The target is the PH domain of the serine/threonine-protein kinase akt-2 from Caenorhabditis elegans.

Target sequence: DIVIESWLHKKGEHIRNWRPRYFILFRDGTLLGFRSKPKEDQPLPEPLNNFMIRDAATVCLDKPRPNMFIVRCLQWTTVIERTFYADSADFRQMWIEAIQAVSS

Starting nanobody, numbered sequentially along its chain: QVQLQESGGGLVQAGGSLRLSCAVSGITISSVLTYWYRQAPGKQRELVAIITSSGIANYADSAKGRFTISRDNTKNTVYLQMDNLKPEDTAVYYCNALRSRRSYWGQGTQVTVSS

All structures and binding outcomes here are computed predictions rather than measurements.

## Round 1

Q: The binder's Thr52, in CDR2, rests against target Met94 and Glu97 and hydrogen-bonds to the latter. Would Thr52→Ile make predicted binding worse or better?

A: Far worse, so the starting nanobody remains the best design so far. Isoleucine touches target Gln93, Met94 and Glu97, but both it and binder Ser54 now lack hydrogen bonds to Glu97. The threonine hydroxyl probably helps organise the loop around that carboxylate.

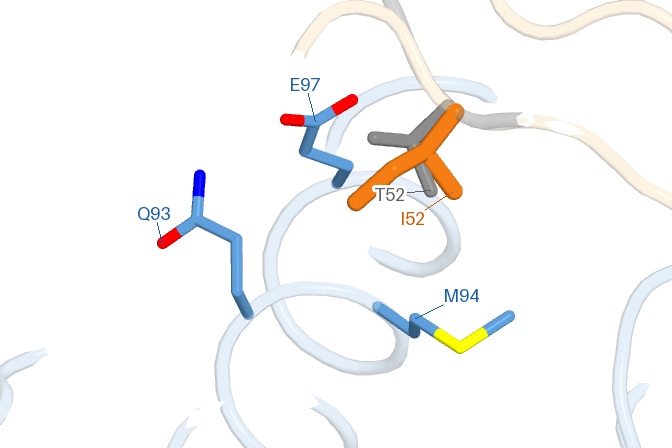
Thr52→Ile, with the old side chain in gray, the new one in orange, and target Gln93, Met94 and Glu97 in blue. Throughout, dashed lines are the polar contacts of just the one model drawn; some don't hold up in repeat predictions, and the text doesn't count them.

## Round 2

Q: In CDR3, binder Arg99 only grazes target Ala101. Is Arg99→Gly predicted to be favourable or unfavourable for binding?

A: Strongly unfavourable, and it is dropped. No reliable bound arrangement emerges. So faint a contact hardly explains this; glycine may make the loop too flexible.

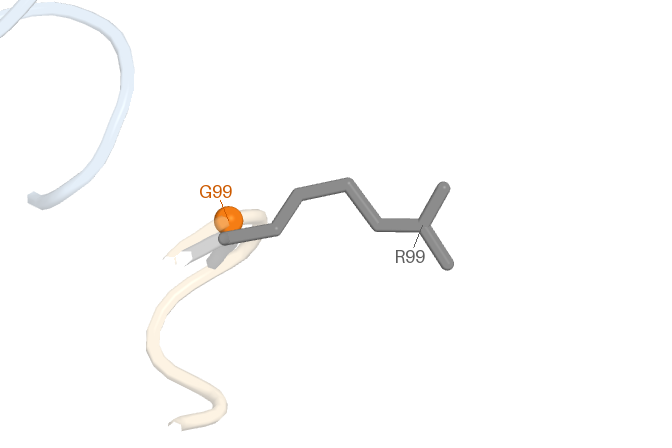
Arg99→Gly, with no target residue near enough to draw.

## Round 3

Q: Binder Tyr35, in CDR1, lies against target Val3 and hydrogen-bonds to its backbone. Is modelled binding enhanced by Tyr35→Phe?

A: No, diminished, so tyrosine stays. The ring still meets Val3, but the hydrogen bond is gone, and binder Thr52 and Ser54 each lose a bond to target Glu97. The hydroxyl seems to help seat the binder.

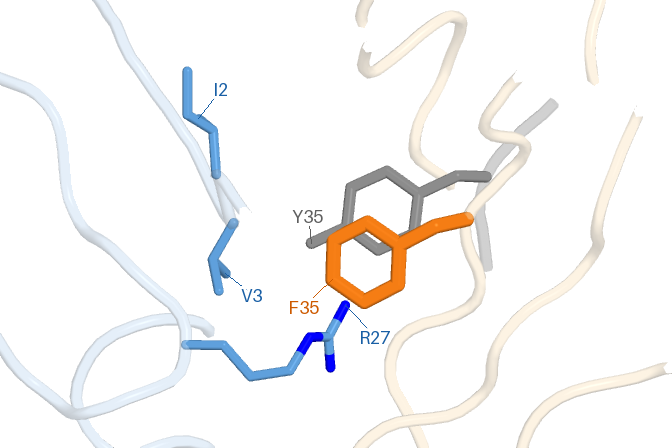
Tyr35→Phe beside target Ile2, Val3 and Arg27.

## Round 4

Q: Arg99→Lys alters the binder's CDR3 residue that brushes target Ala101. Is this variant predicted to be a stronger binder than the best design so far, or a weaker one?

A: A stronger binder in the prediction, and Lys99 is carried forward. It too only brushes Ala101, so contacts do not explain the gain. Unlike glycine, lysine may preserve the loop's shape.

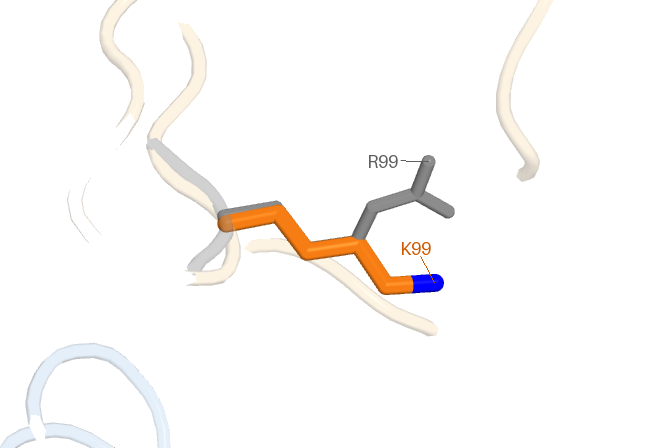
Arg99→Lys, with no target residue within drawing range.

## Round 5

Q: In CDR3, binder Arg101 hydrogen-bonds to the target backbone at Asp28, Ile53 and Val102 and leans on Asp28 and Val102, while its own backbone bonds to target Arg27 and Ala101. With Arg101→Asp, would the modelled complex be more or less stable?

A: Much less stable, and arginine is retained. The binder cannot be placed with confidence. Aspartate is short and cannot donate side-chain hydrogen bonds, and target Asp28 may repel it.

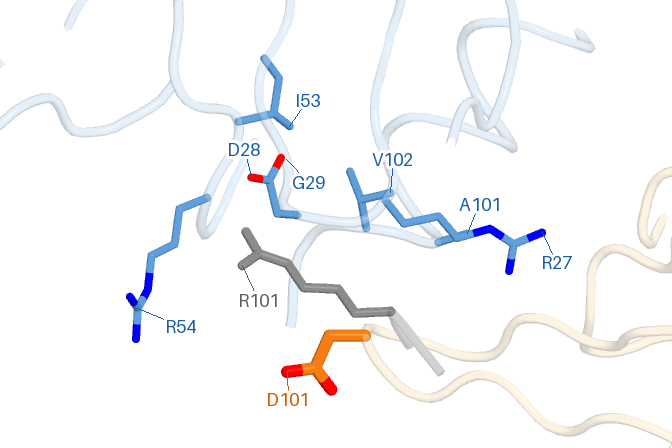
Arg101→Asp among target Arg27, Asp28, Ile53, Ala101 and Val102.

## Round 6

Q: In the binder's CDR3, Leu98 touches target Val3, Arg27 and Ala101, and Arg101 bonds to the target backbone. Would Leu98→Trp together with Arg101→Leu make predicted binding worse or better?

A: Far worse, and neither is kept. The model finds no convincing way to bind. Leucine lacks arginine's hydrogen-bond donors and tryptophan may be too bulky, but their effects cannot be separated.

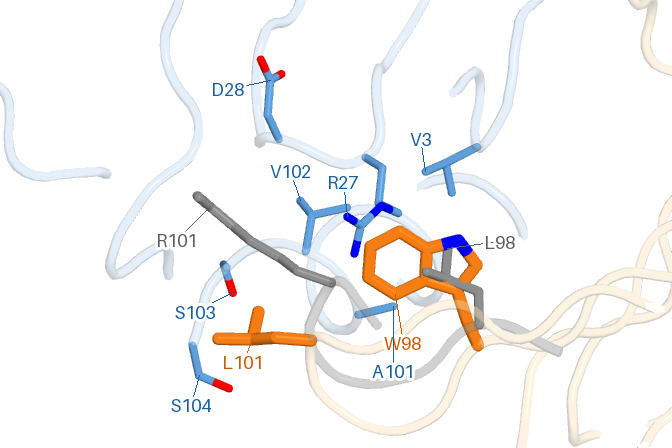
Leu98→Trp and Arg101→Leu near target Val3, Arg27, Asp28, Ala101 and Val102.

## Round 7

Q: Binder Leu98 sits in CDR3 against target Val3, Arg27 and Ala101. Is Leu98→Phe expected to be favourable or unfavourable for binding?

A: Favourable, and Phe98 joins the best design so far. The ring keeps those neighbours and also reaches target Val102, probably filling this largely nonpolar patch more fully. Target Arg27 gains hydrogen bonds with binder Tyr37, Asn96 and Ser103, while losing its bond to the backbone of binder Arg101.

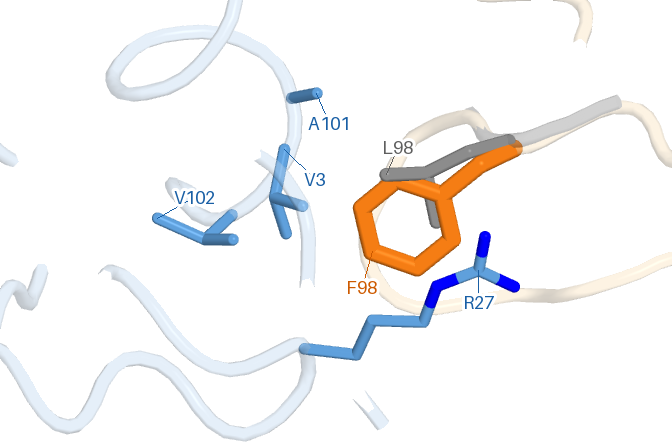
Leu98→Phe with target Val3, Arg27, Ala101 and Val102.

## Round 8

Q: Binder Ser103, in CDR3, now hydrogen-bonds to target Arg27. Is computed binding enhanced by Ser103→Asp?

A: No, essentially unaltered, so the best design so far stands. Aspartate settles against Arg27 and forms a salt bridge. The cost of stripping water from the charges may offset their attraction.

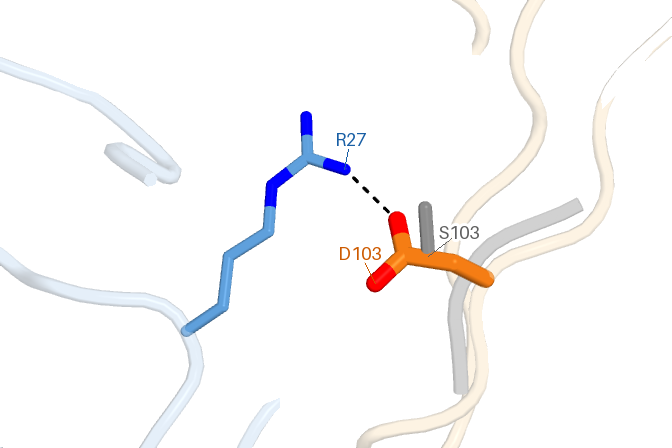
Ser103→Asp next to target Arg27.

## Round 9

Q: Binder Val32, in CDR1, has no lasting contact with the target. Which better describes the Val32→Pro variant in the model: a stronger binder or a weaker one?

A: Neither; it is predicted to bind equivalently and is set aside. Proline makes no consistent contact either. Extra packing appears elsewhere, including binder Leu33 against target Ala98, but the loop seems simply to tolerate the more rigid residue.

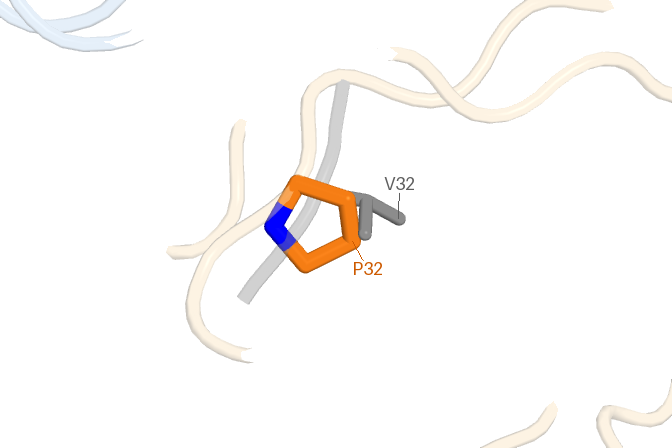
Val32→Pro, with no target residue close enough to show.

## Round 10

Q: In CDR2, binder Ala57 does not steadily engage the target. If Ala57→Thr went in, would the predicted complex be more or less stable?

A: About equally stable, and alanine stays. Binder Thr52 picks up packing against target Glu97, but the new threonine finds no regular partner on the target, which probably explains its lack of effect.

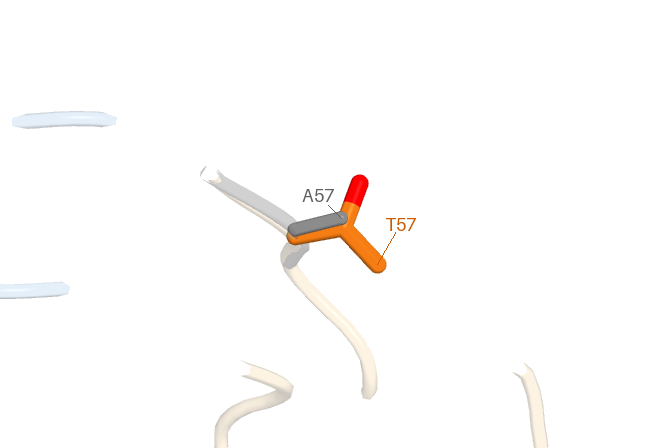
Ala57→Thr, with no target residue near enough to appear.

## Round 11

Q: In the binder's CDR2, Ser53 hydrogen-bonds to target Glu97 through both side chain and backbone, and Ile56 lies on target Asp90, Gln93 and Met94. Would Ser53→Trp plus Ile56→Phe make modelled binding worse or better?

A: Worse, and both are discarded. Trp53 keeps the backbone bond and touches target Glu97 and Gln100, but gives up the side-chain bond, while Phe56 loses Gln93. Large rings may fit poorly along this helix, though either replacement could be responsible.

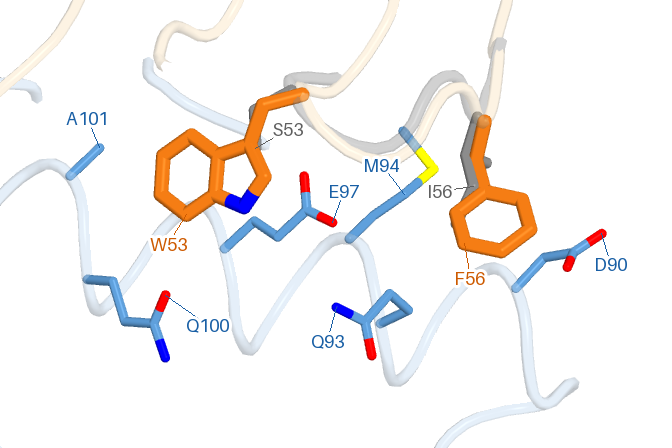
Ser53→Trp and Ile56→Phe along target Asp90, Gln93, Met94, Glu97 and Gln100.

## Round 12

Q: Binder Leu33, in CDR1, only skims target Val3, Glu97, Ala98 and Ala101. Is Leu33→Phe favourable or unfavourable for predicted binding?

A: Neither; it looks neutral and is not adopted. Phenylalanine sits more firmly against the same residues, so closer contact here apparently adds little.

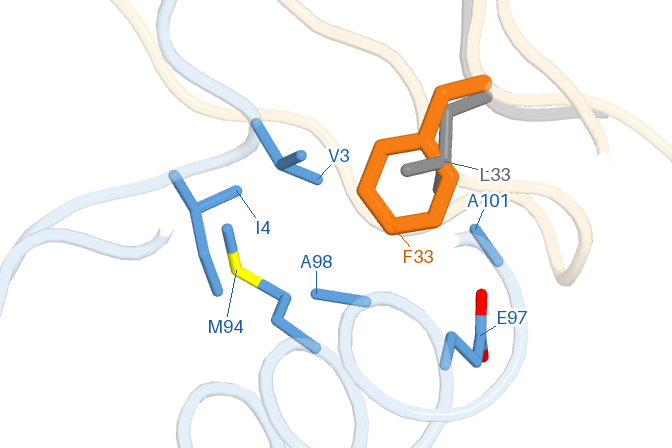
Leu33→Phe facing target Val3, Glu97, Ala98 and Ala101.

## Round 13

Q: Binder Ser53 in CDR2 bonds to target Glu97. Binder Arg101 in CDR3 bonds to the target backbone at Asp28, Ile53, Ala101 and Val102, close to the like charge of target Arg54. Is predicted binding enhanced by Ser53→Tyr with Arg101→Trp?

A: No, greatly diminished, and the pair is dropped. Tyr53 rests on Glu97 but bonds only through its backbone. Trp101 touches target Asp28, Val102 and Ser104 without any of arginine's hydrogen bonds. Losing those is a plausible cause, although neither replacement is tested alone.

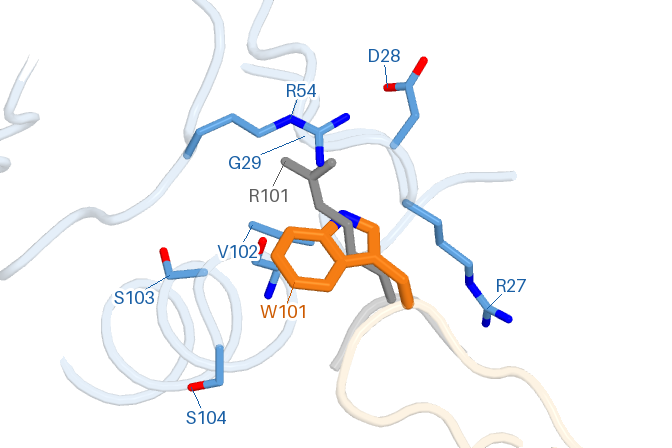
Arg101→Trp among target Asp28, Arg54, Val102 and Ser104.

## Round 14

Q: Binder Ser53 in CDR2 hydrogen-bonds to target Glu97, and binder Ser103 in CDR3 to target Arg27. Is the variant with Ser53→Gly and Ser103→Asp expected to be a stronger binder or a weaker one?

A: A stronger binder, by prediction, and both replacements are carried forward. Gly53 retains the backbone bond to Glu97, Asp103 forms a salt bridge with Arg27, and binder Leu33 and Thr52 gain packing on the target helix. Since Asp103 alone is neutral in round 8, the gain seems to need glycine, by itself or in combination. It may let CDR2 settle closer.

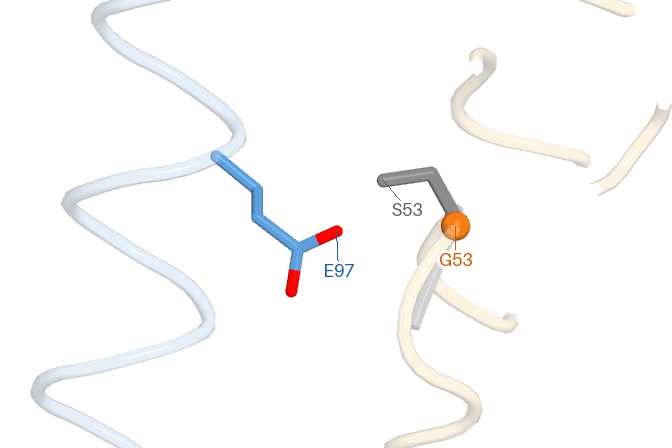
Ser53→Gly beside target Glu97.

## Round 15

Q: Binder Ser100, in CDR3, shares a backbone-to-backbone hydrogen bond with target Ala101. With Ser100→His, would the computed complex be more or less stable?

A: About equally stable, so serine remains. Histidine makes the same bond, and the side chain probably matters little to a contact made through the main chain.

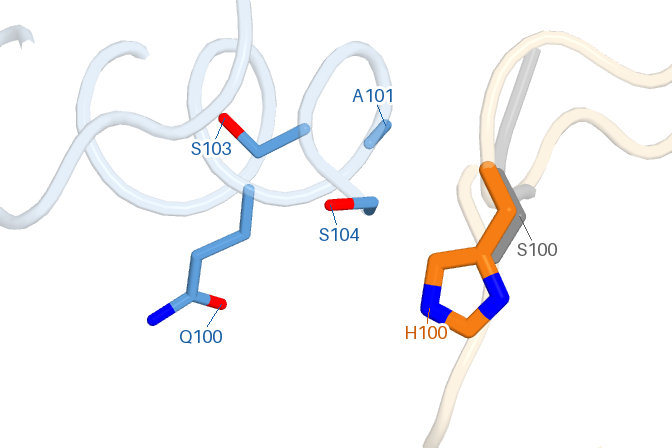
Ser100→His near target Gln100, Ala101, Ser103 and Ser104.

## Round 16

Q: Binder Tyr35 in CDR1 touches target Val3 and Arg27 and bonds to the Val3 backbone, while binder Ser100 in CDR3 pairs with the backbone of target Ala101. Would Tyr35→Glu plus Ser100→Ile make predicted binding worse or better?

A: Far worse, and neither is retained. Glu35 forms a salt bridge with Arg27 but lets go of Val3, whereas Ile100 preserves its backbone bond. The missing tyrosine is the likelier cause, though this pairing cannot prove it.

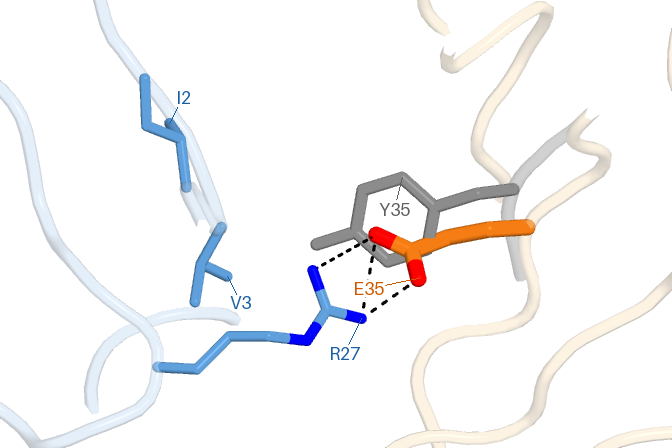
Tyr35→Glu with target Ile2, Val3 and Arg27.

## Round 17

Q: Tyr35→Arg replaces only that CDR1 tyrosine of the binder, which contacts target Val3 and Arg27. Is modelled binding enhanced?

A: No, sharply diminished, so tyrosine stays. Arginine scarcely reaches target Ile2 and Val3, and binder Tyr37 and Asn96 lose their hydrogen bonds to Arg27. As with phenylalanine and glutamate, the bond to the Val3 backbone disappears, and the added positive charge may also unsettle Arg27.

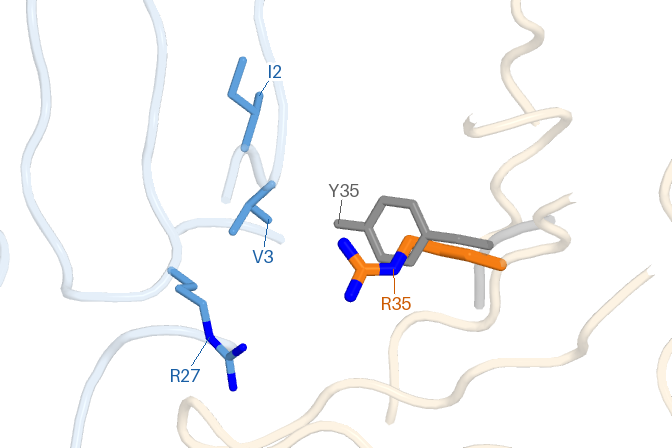
Tyr35→Arg near target Ile2, Val3 and Arg27.

## Round 18

Q: Binder Ile56, in CDR2, rests on target Asp90, Gln93 and Met94. Is the Ile56→Val variant predicted to be a stronger binder or a weaker one?

A: Neither; it binds equivalently in the model, and isoleucine is kept. Valine touches the same residues, suggesting that isoleucine's extra carbon is dispensable.

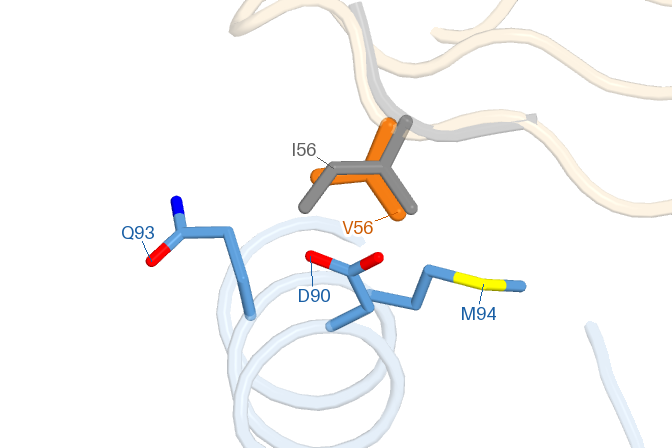
Ile56→Val against target Asp90, Gln93 and Met94.

## What the predictions favour

The best design overall comes from round 14 and carries Ser53→Gly, Leu98→Phe, Arg99→Lys and Ser103→Asp. It is predicted to bind far better than the starting nanobody, with a confidently modelled interface.

Final sequence: QVQLQESGGGLVQAGGSLRLSCAVSGITISSVLTYWYRQAPGKQRELVAIITGSGIANYADSAKGRFTISRDNTKNTVYLQMDNLKPEDTAVYYCNAFKSRRDYWGQGTQVTVSS

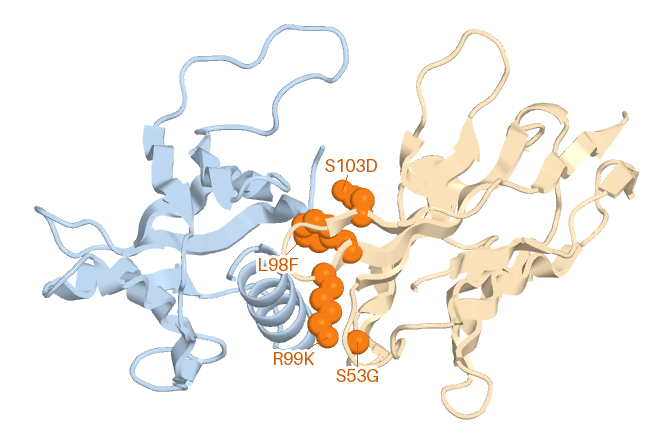
The whole final complex, with the target in pale blue, the binder in pale orange and the side chains that differ from the start as orange spheres.

The predictions favour a binder that hydrogen-bonds to the target's backbone, using Tyr35 at target Val3 and Arg101 at target Asp28, Ile53 and Val102. Phenylalanine at binder position 98 suits the patch formed by target Val3, Ala101 and Val102. Beside it, target Arg27 is held by binder Asn96, Asp103 and framework Tyr37, although the salt bridge alone brings no clear gain.

Along the target helix, the favoured CDR2 is compact. Binder Thr52, Gly53 and Ser54 hydrogen-bond to target Glu97, and isoleucine or valine at position 56 covers target Met94. At binder position 99, lysine is preferred despite making little contact.

The predictions argue against replacing binder Tyr35 or Arg101, swapping Thr52 for isoleucine, placing glycine at 99, or putting large aromatic side chains at both 53 and 56.